Mutating a nanobody against ComFB

The target is the late competence development protein ComFB from Methylococcaceae, possibly a single domain of it.

Target sequence: MSNINNYYERLVVDQLWSMAQKSKEPLPQDFIDDVACLALNRLPACYVRSMVDKSSYITDQAYQEMENAVAEAINQAIEQVRLNPRGQRD

Starting nanobody: QVQLVESGGGLVQAGGSLRLSCAASGNISAVVKVGWYRQTPGSQRELVATIYININGYAGNTNYVDSVKGRFTISGDNAKNTVYLQMSSLKPEDTAVYYCNLDDLLLIDSDDYEYWGQGTQVTVSS

Every structure and every effect on binding described here comes from computation, not experiment. Numbering runs sequentially along each chain, without an antibody scheme.

The starting nanobody meets a largely helical surface with all three CDR loops. Its A30, V31 and L106 gather around target M19, while Y52 and Y58 lie along the helix bearing target A71 and N75. Its K33, D103 and D104 form salt bridges with target E79, R82 and K24, respectively. This design is the first baseline, the best so far, on which each variant is built and against which it is judged.

1. I55P+I108V changes an isoleucine in CDR2 that rests against target S18 and K22, and one in CDR3 that meets target P28 and F31. Basically, the pair pushes predicted binding nowhere, and the baseline stays. P55 keeps only target K22 and V108 only target F31, while the nanobody's L105 settles against target I78. The lost contacts may be minor, or offset by the new one.

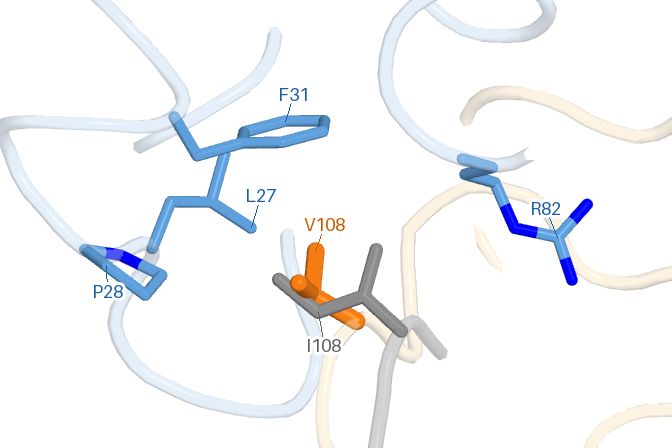
I108V near target L27, P28, F31 and R82, with the old side chain gray, the new one orange and target residues blue. Here and below, any dashes link polar atoms that lie close in one sampled model; some don't hold up in repeat predictions, and the text doesn't count them.

2. A30S+V31Y alters two CDR1 residues touching target M19, with V31 also reaching target I78. The predicted consequence for complex formation is a loss, so neither is kept. No reliable pose emerges. Serine adds polarity beside a methionine, and a rigid tyrosine ring may fit poorly where valine sat.

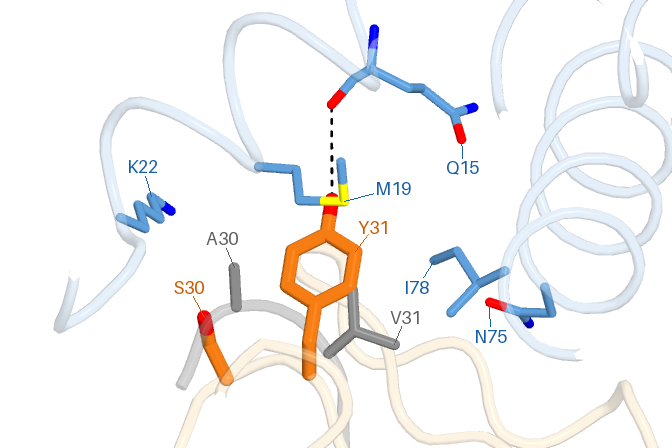
A30S+V31Y near target Q15, M19, K22, N75 and I78.

3. K33Y+I55D replaces the CDR1 lysine paired with target E79 and the isoleucine against target S18 and K22. The modelled outcome is a large loss of engagement, and the variant is dropped. Its placement is uncertain, but tyrosine cannot preserve the salt bridge, a plausible cost.

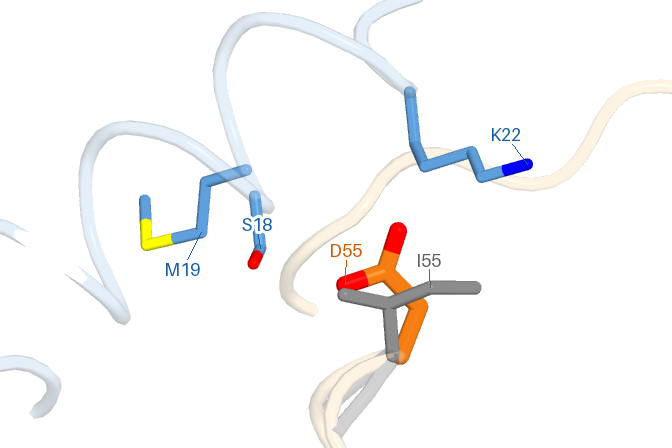
I55D, laid onto the earlier design's pose, near target S18, M19 and K22.

4. D104Y+L105V changes the CDR3 aspartate paired with target K24 and a leucine grazing target I78, E79 and R82. Per the model, this probably impairs recognition severely, and the baseline stands. With no trustworthy pose, the lost charge and the shorter hydrophobic side chain are both suspects.

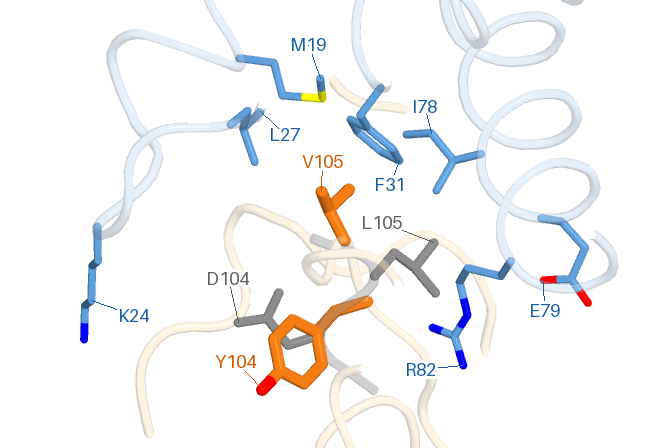
D104Y+L105V near target M19, K24, I78, E79 and R82.

5. I28W+A30I+D103G alters a glancing contact with target K24, a contact with target M19 and the salt bridge to target R82, respectively. Scoring suggests poorer binding, so all are discarded. The complex is not modelled with confidence. Added bulk may crowd CDR1, while glycine removes a charge and may loosen CDR3.

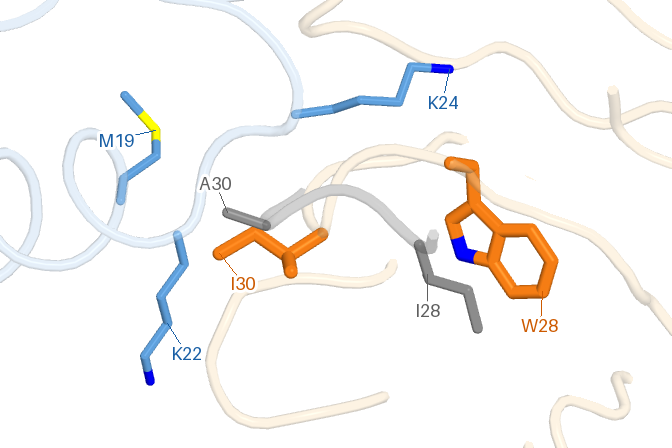
I28W+A30I near target M19, K22 and K24.

6. I108V+Y113N shortens the isoleucine against target P28 and F31 and replaces a CDR3 tyrosine that brushes target R82. Predicted binding basically goes nowhere, leaving the baseline in place. V108 retains target F31 and N113 still skims target R82, so neither larger side chain seems essential here.

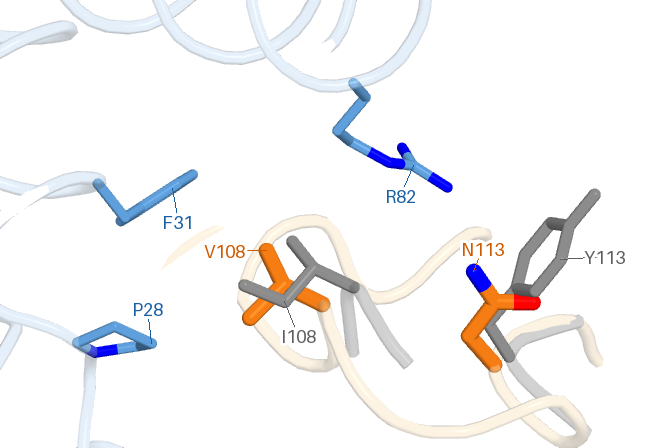
I108V+Y113N near target P28, F31 and R82.

7. V31R+I108V combines the same shortening with a change to the valine touching target M19 and I78. The computed consequence is a gain in binding, and this becomes the baseline. R31 lies against target M19 and I74 and hydrogen-bonds to target Q15, N75 and the A71 backbone. V108 touches target P28 and F31. CDR2 also shifts: Y52 and the A59 backbone gain hydrogen bonds to target Q76 and N68, while Y58 trades target N68 and E72 for E67. Since I108V appeared in two neutral variants, arginine is the likelier cause, its flexible stem covering hydrophobic surface while its tip reaches polar partners.

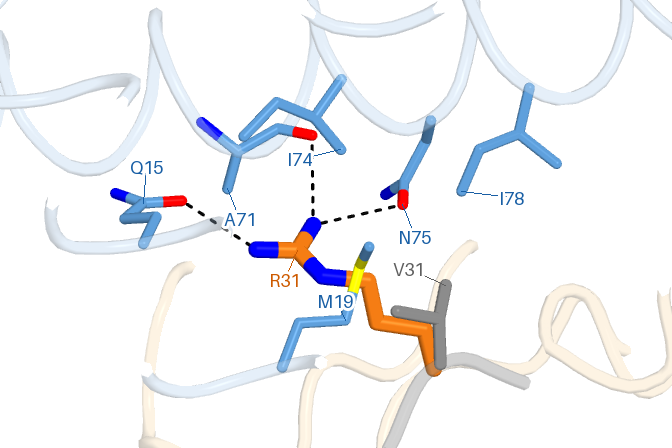
V31R near target Q15, M19, A71, I74, N75 and I78.

8. V32H+L107I+E114L changes V32 in CDR1 and E114 in CDR3, neither in steady contact with the target, and L107, which grazes target K24. The predicted outcome is improved engagement, and all three join the baseline. H32 and L114 still make no steady contact, and I107 only skims target K24 and R82. The contacts do not explain the gain.

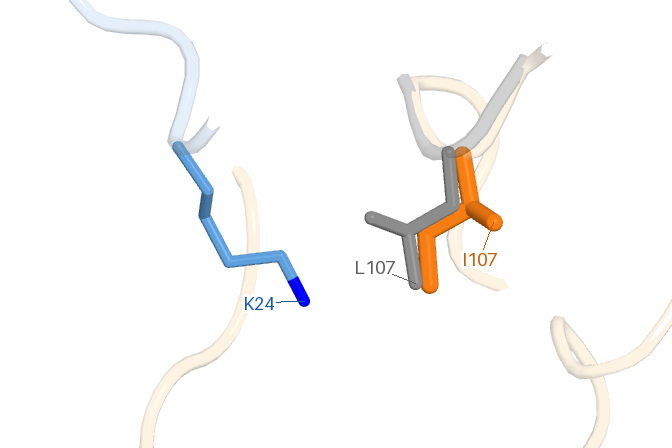
L107I near target K24.

9. N54Y+L105Y replaces a CDR2 asparagine hydrogen-bonded to target N75 and the leucine now nestled against target N75, I78 and E79. The model indicates that recognition probably suffers badly, so both are rejected. No dependable pose results, and two large rings may be too much for this closely contacted helix.

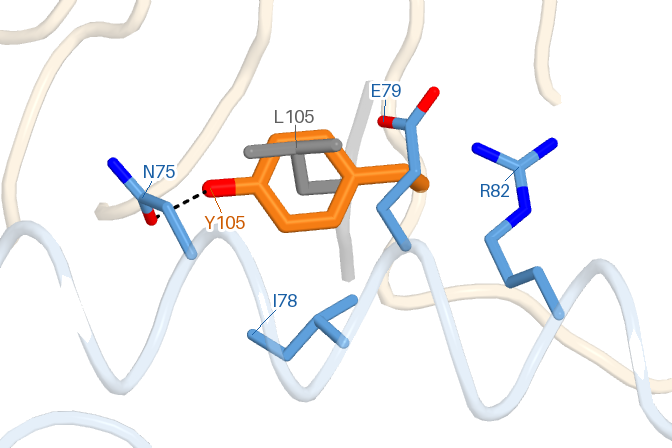
L105Y near target N75, I78, E79 and R82.

10. D103K+L106I changes the aspartate that pairs with target R82 but also sits near the like-charged target E79, and a leucine against target M19. Scoring suggests much poorer binding, and the baseline holds. The pose is unresolved. Lysine might suit target E79 but would repel R82, and isoleucine's earlier branch may fit less well.

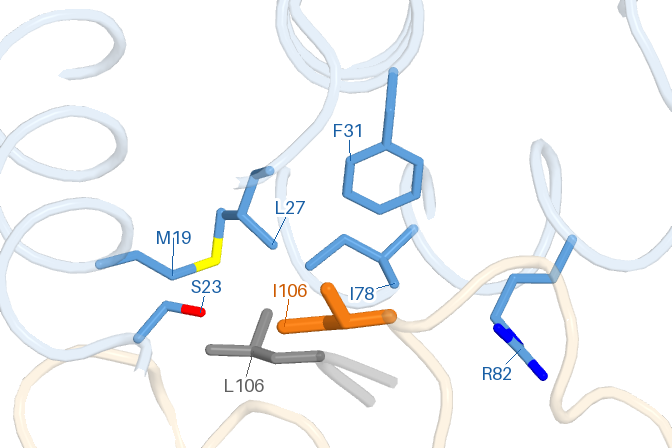
L106I near target M19, S23, L27, F31 and I78.

11. Y52T+N54E+G57D reworks CDR2, where Y52 lies against target N75 and E79 and hydrogen-bonds to Q76 and E79, N54 bonds to target N75, and G57 grazes target Q64. Basically, this pushes predicted binding sharply downward, and nothing is kept. T52 bonds to target N75, and both E54 and D57 form salt bridges with target K22. However, Y58 loses target A71, and the hydrogen bonds from A59 to target N68 and framework N61 to target E72 disappear. New charge pairs apparently cannot repay a weakened grip on that helix.

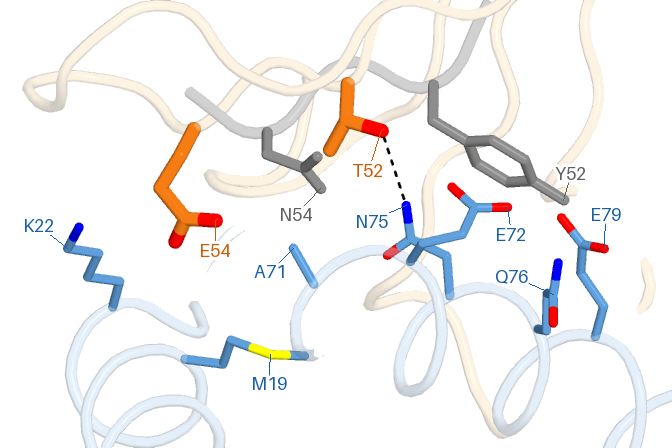
Y52T+N54E near target K22, A71, E72, N75, Q76 and E79.

12. K33Y+D103R replaces the salt-bridge partners of target E79 and R82 together. The expected consequence for complex formation is a large loss, so the baseline stays. No credible pose emerges, but both original pairings become impossible, and arginine would likely face a like charge in target R82.

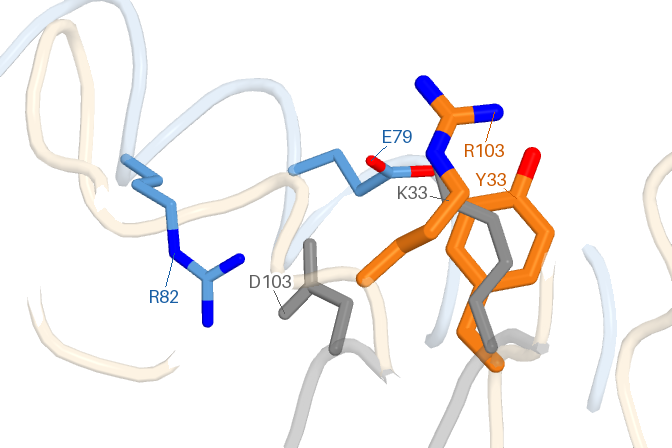
K33Y+D103R, laid onto the earlier design's pose, near target E79 and R82.

13. N27R+D103F changes a CDR1 asparagine that touches target K24 and bonds to it through the backbone, plus the aspartate paired with target R82. The modelled outcome is far weaker engagement, and both are discarded. Placement is again uncertain. Arginine may repel target K24, and phenylalanine cannot form a salt bridge.

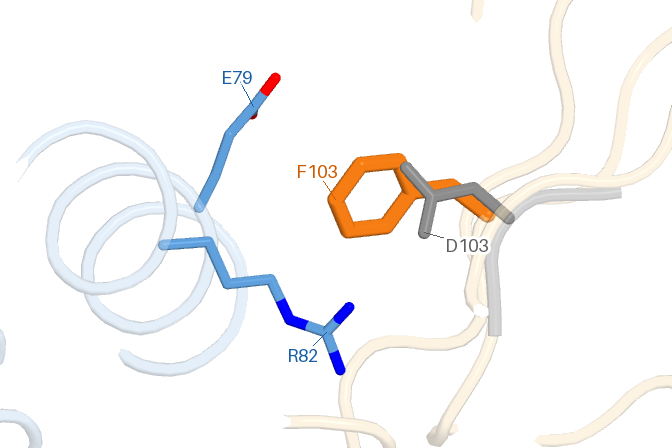
D103F near target E79 and R82.

14. N56S+Y58F trims two CDR2 residues, N56 against target K22 and Y58 against target Q15, E67 and A71. Per the model, recognition is probably greatly impaired, so neither is retained. Without a firm pose, the size of the loss is unexplained, though asparagine's reach or tyrosine's hydroxyl could matter.

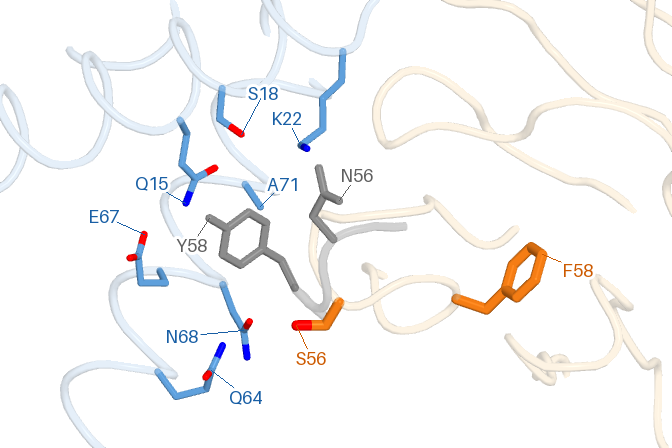
N56S+Y58F, laid onto the earlier design's pose, near target Q15, K22, E67 and A71.

15. N54H+D103I replaces the hydrogen-bond partner of target N75 and the salt-bridge partner of target R82. Scoring suggests far poorer binding, and the baseline is unchanged. No convincing pose is found. Every replacement at either position has accompanied a loss, hinting that these short polar side chains fit well, though none was changed alone.

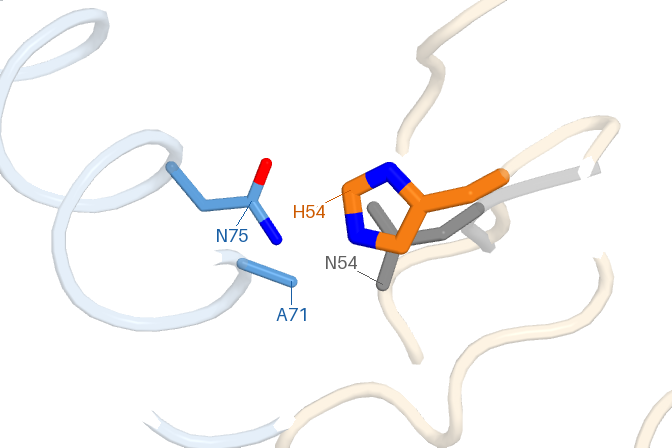
N54H near target A71 and N75.

16. I55P+L106M changes I55, now without steady target contact, and the leucine against target M19. The pair pushes predicted binding upward and becomes the baseline. M106 reaches target M19, K22 and S23, while P55 just brushes target K22. N54 gains target A71 and V108 gains target L27, although R31 loses its bond to target Q15 and its packing against A71. Flexible methionine may follow this surface better, but proline could also help by stiffening CDR2.

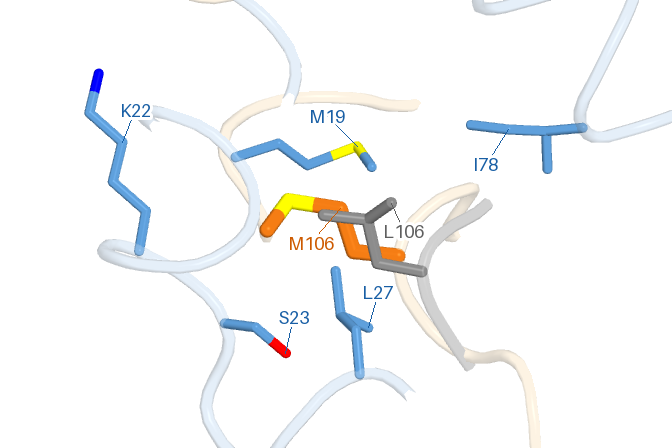
L106M near target M19, K22, S23, L27 and I78.

17. Y58H+M106Y replaces the tyrosine against target Q15, E67 and A71 and the methionine against target M19, K22 and S23. The predicted consequence is a large loss of binding, and both are dropped. H58 makes no steady contact, Y106 merely grazes target L27, and the hydrogen bonds from N27 to target K24 and N56 to target K22 vanish. Neither new ring seems able to fill its predecessor's place.

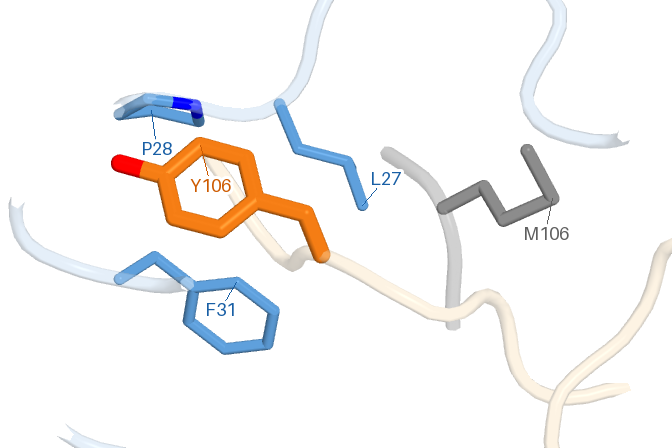
M106Y, with the old binder laid onto the new pose, near target L27, P28 and F31.

18. R31V+Y113N changes the arginine contacting target M19, A71, I74 and N75, and the tyrosine now resting on target R82. The computed outcome is a large loss of engagement, so the baseline stands. V31 retains only target M19, N113 scarcely reaches target R82, and Y52 and N56 lose hydrogen bonds to target Q76 and K22. This supports arginine's importance, although Y113 may matter more than it did in variant 6.

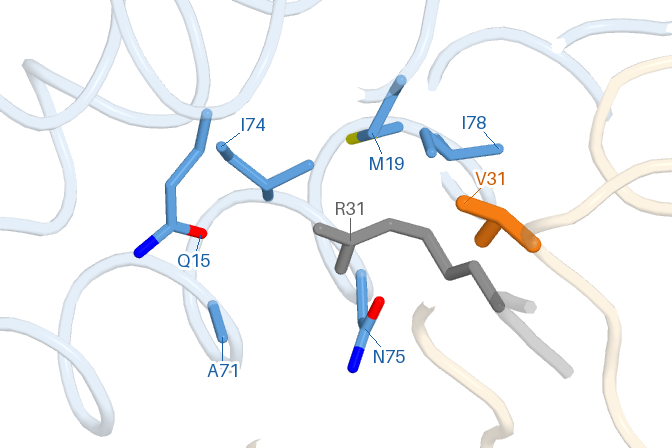
R31V near target Q15, M19, A71, I74, N75 and I78.

The best design is variant 16, carrying V31R+V32H+I55P+L106M+L107I+I108V+E114L. It is predicted to bind far better than the start, with moderate confidence in the modelled interface.

Final nanobody: QVQLVESGGGLVQAGGSLRLSCAASGNISARHKVGWYRQTPGSQRELVATIYINPNGYAGNTNYVDSVKGRFTISGDNAKNTVYLQMSSLKPEDTAVYYCNLDDLMIVDSDDYLYWGQGTQVTVSS

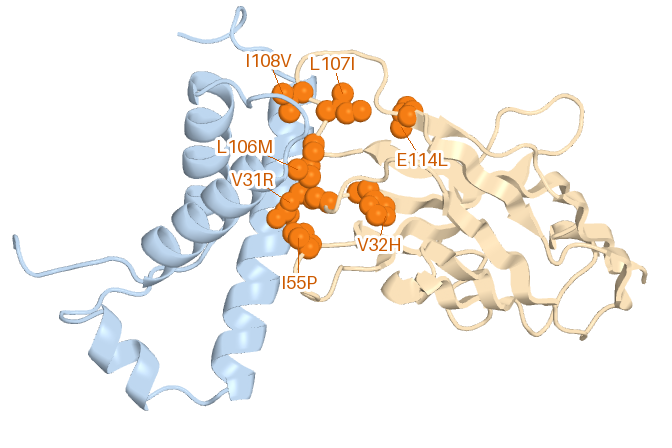
The final complex, with the target pale blue, the nanobody pale orange and side chains that differ from the start as orange spheres.

For this target, the predictions favor long, flexible side chains around its M19: arginine at nanobody position 31, which also hydrogen-bonds to target A71 and N75, and methionine at 106. Along the helix bearing target A71 and N75, they favor tyrosines at nanobody positions 52 and 58, asparagine at 54 and leucine at 105. Target E79 and R82 appear best matched by a positive charge at 33 and a negative one at 103, while valine at 108 suffices for target L27, P28 and F31. The predictions discourage removing those salt bridges, placing aromatic rings at 31, 54, 105 or 106, and trading CDR2's helix contacts for charge pairs with target K22. Because the mutations always came in groups, each single-position preference remains an inference.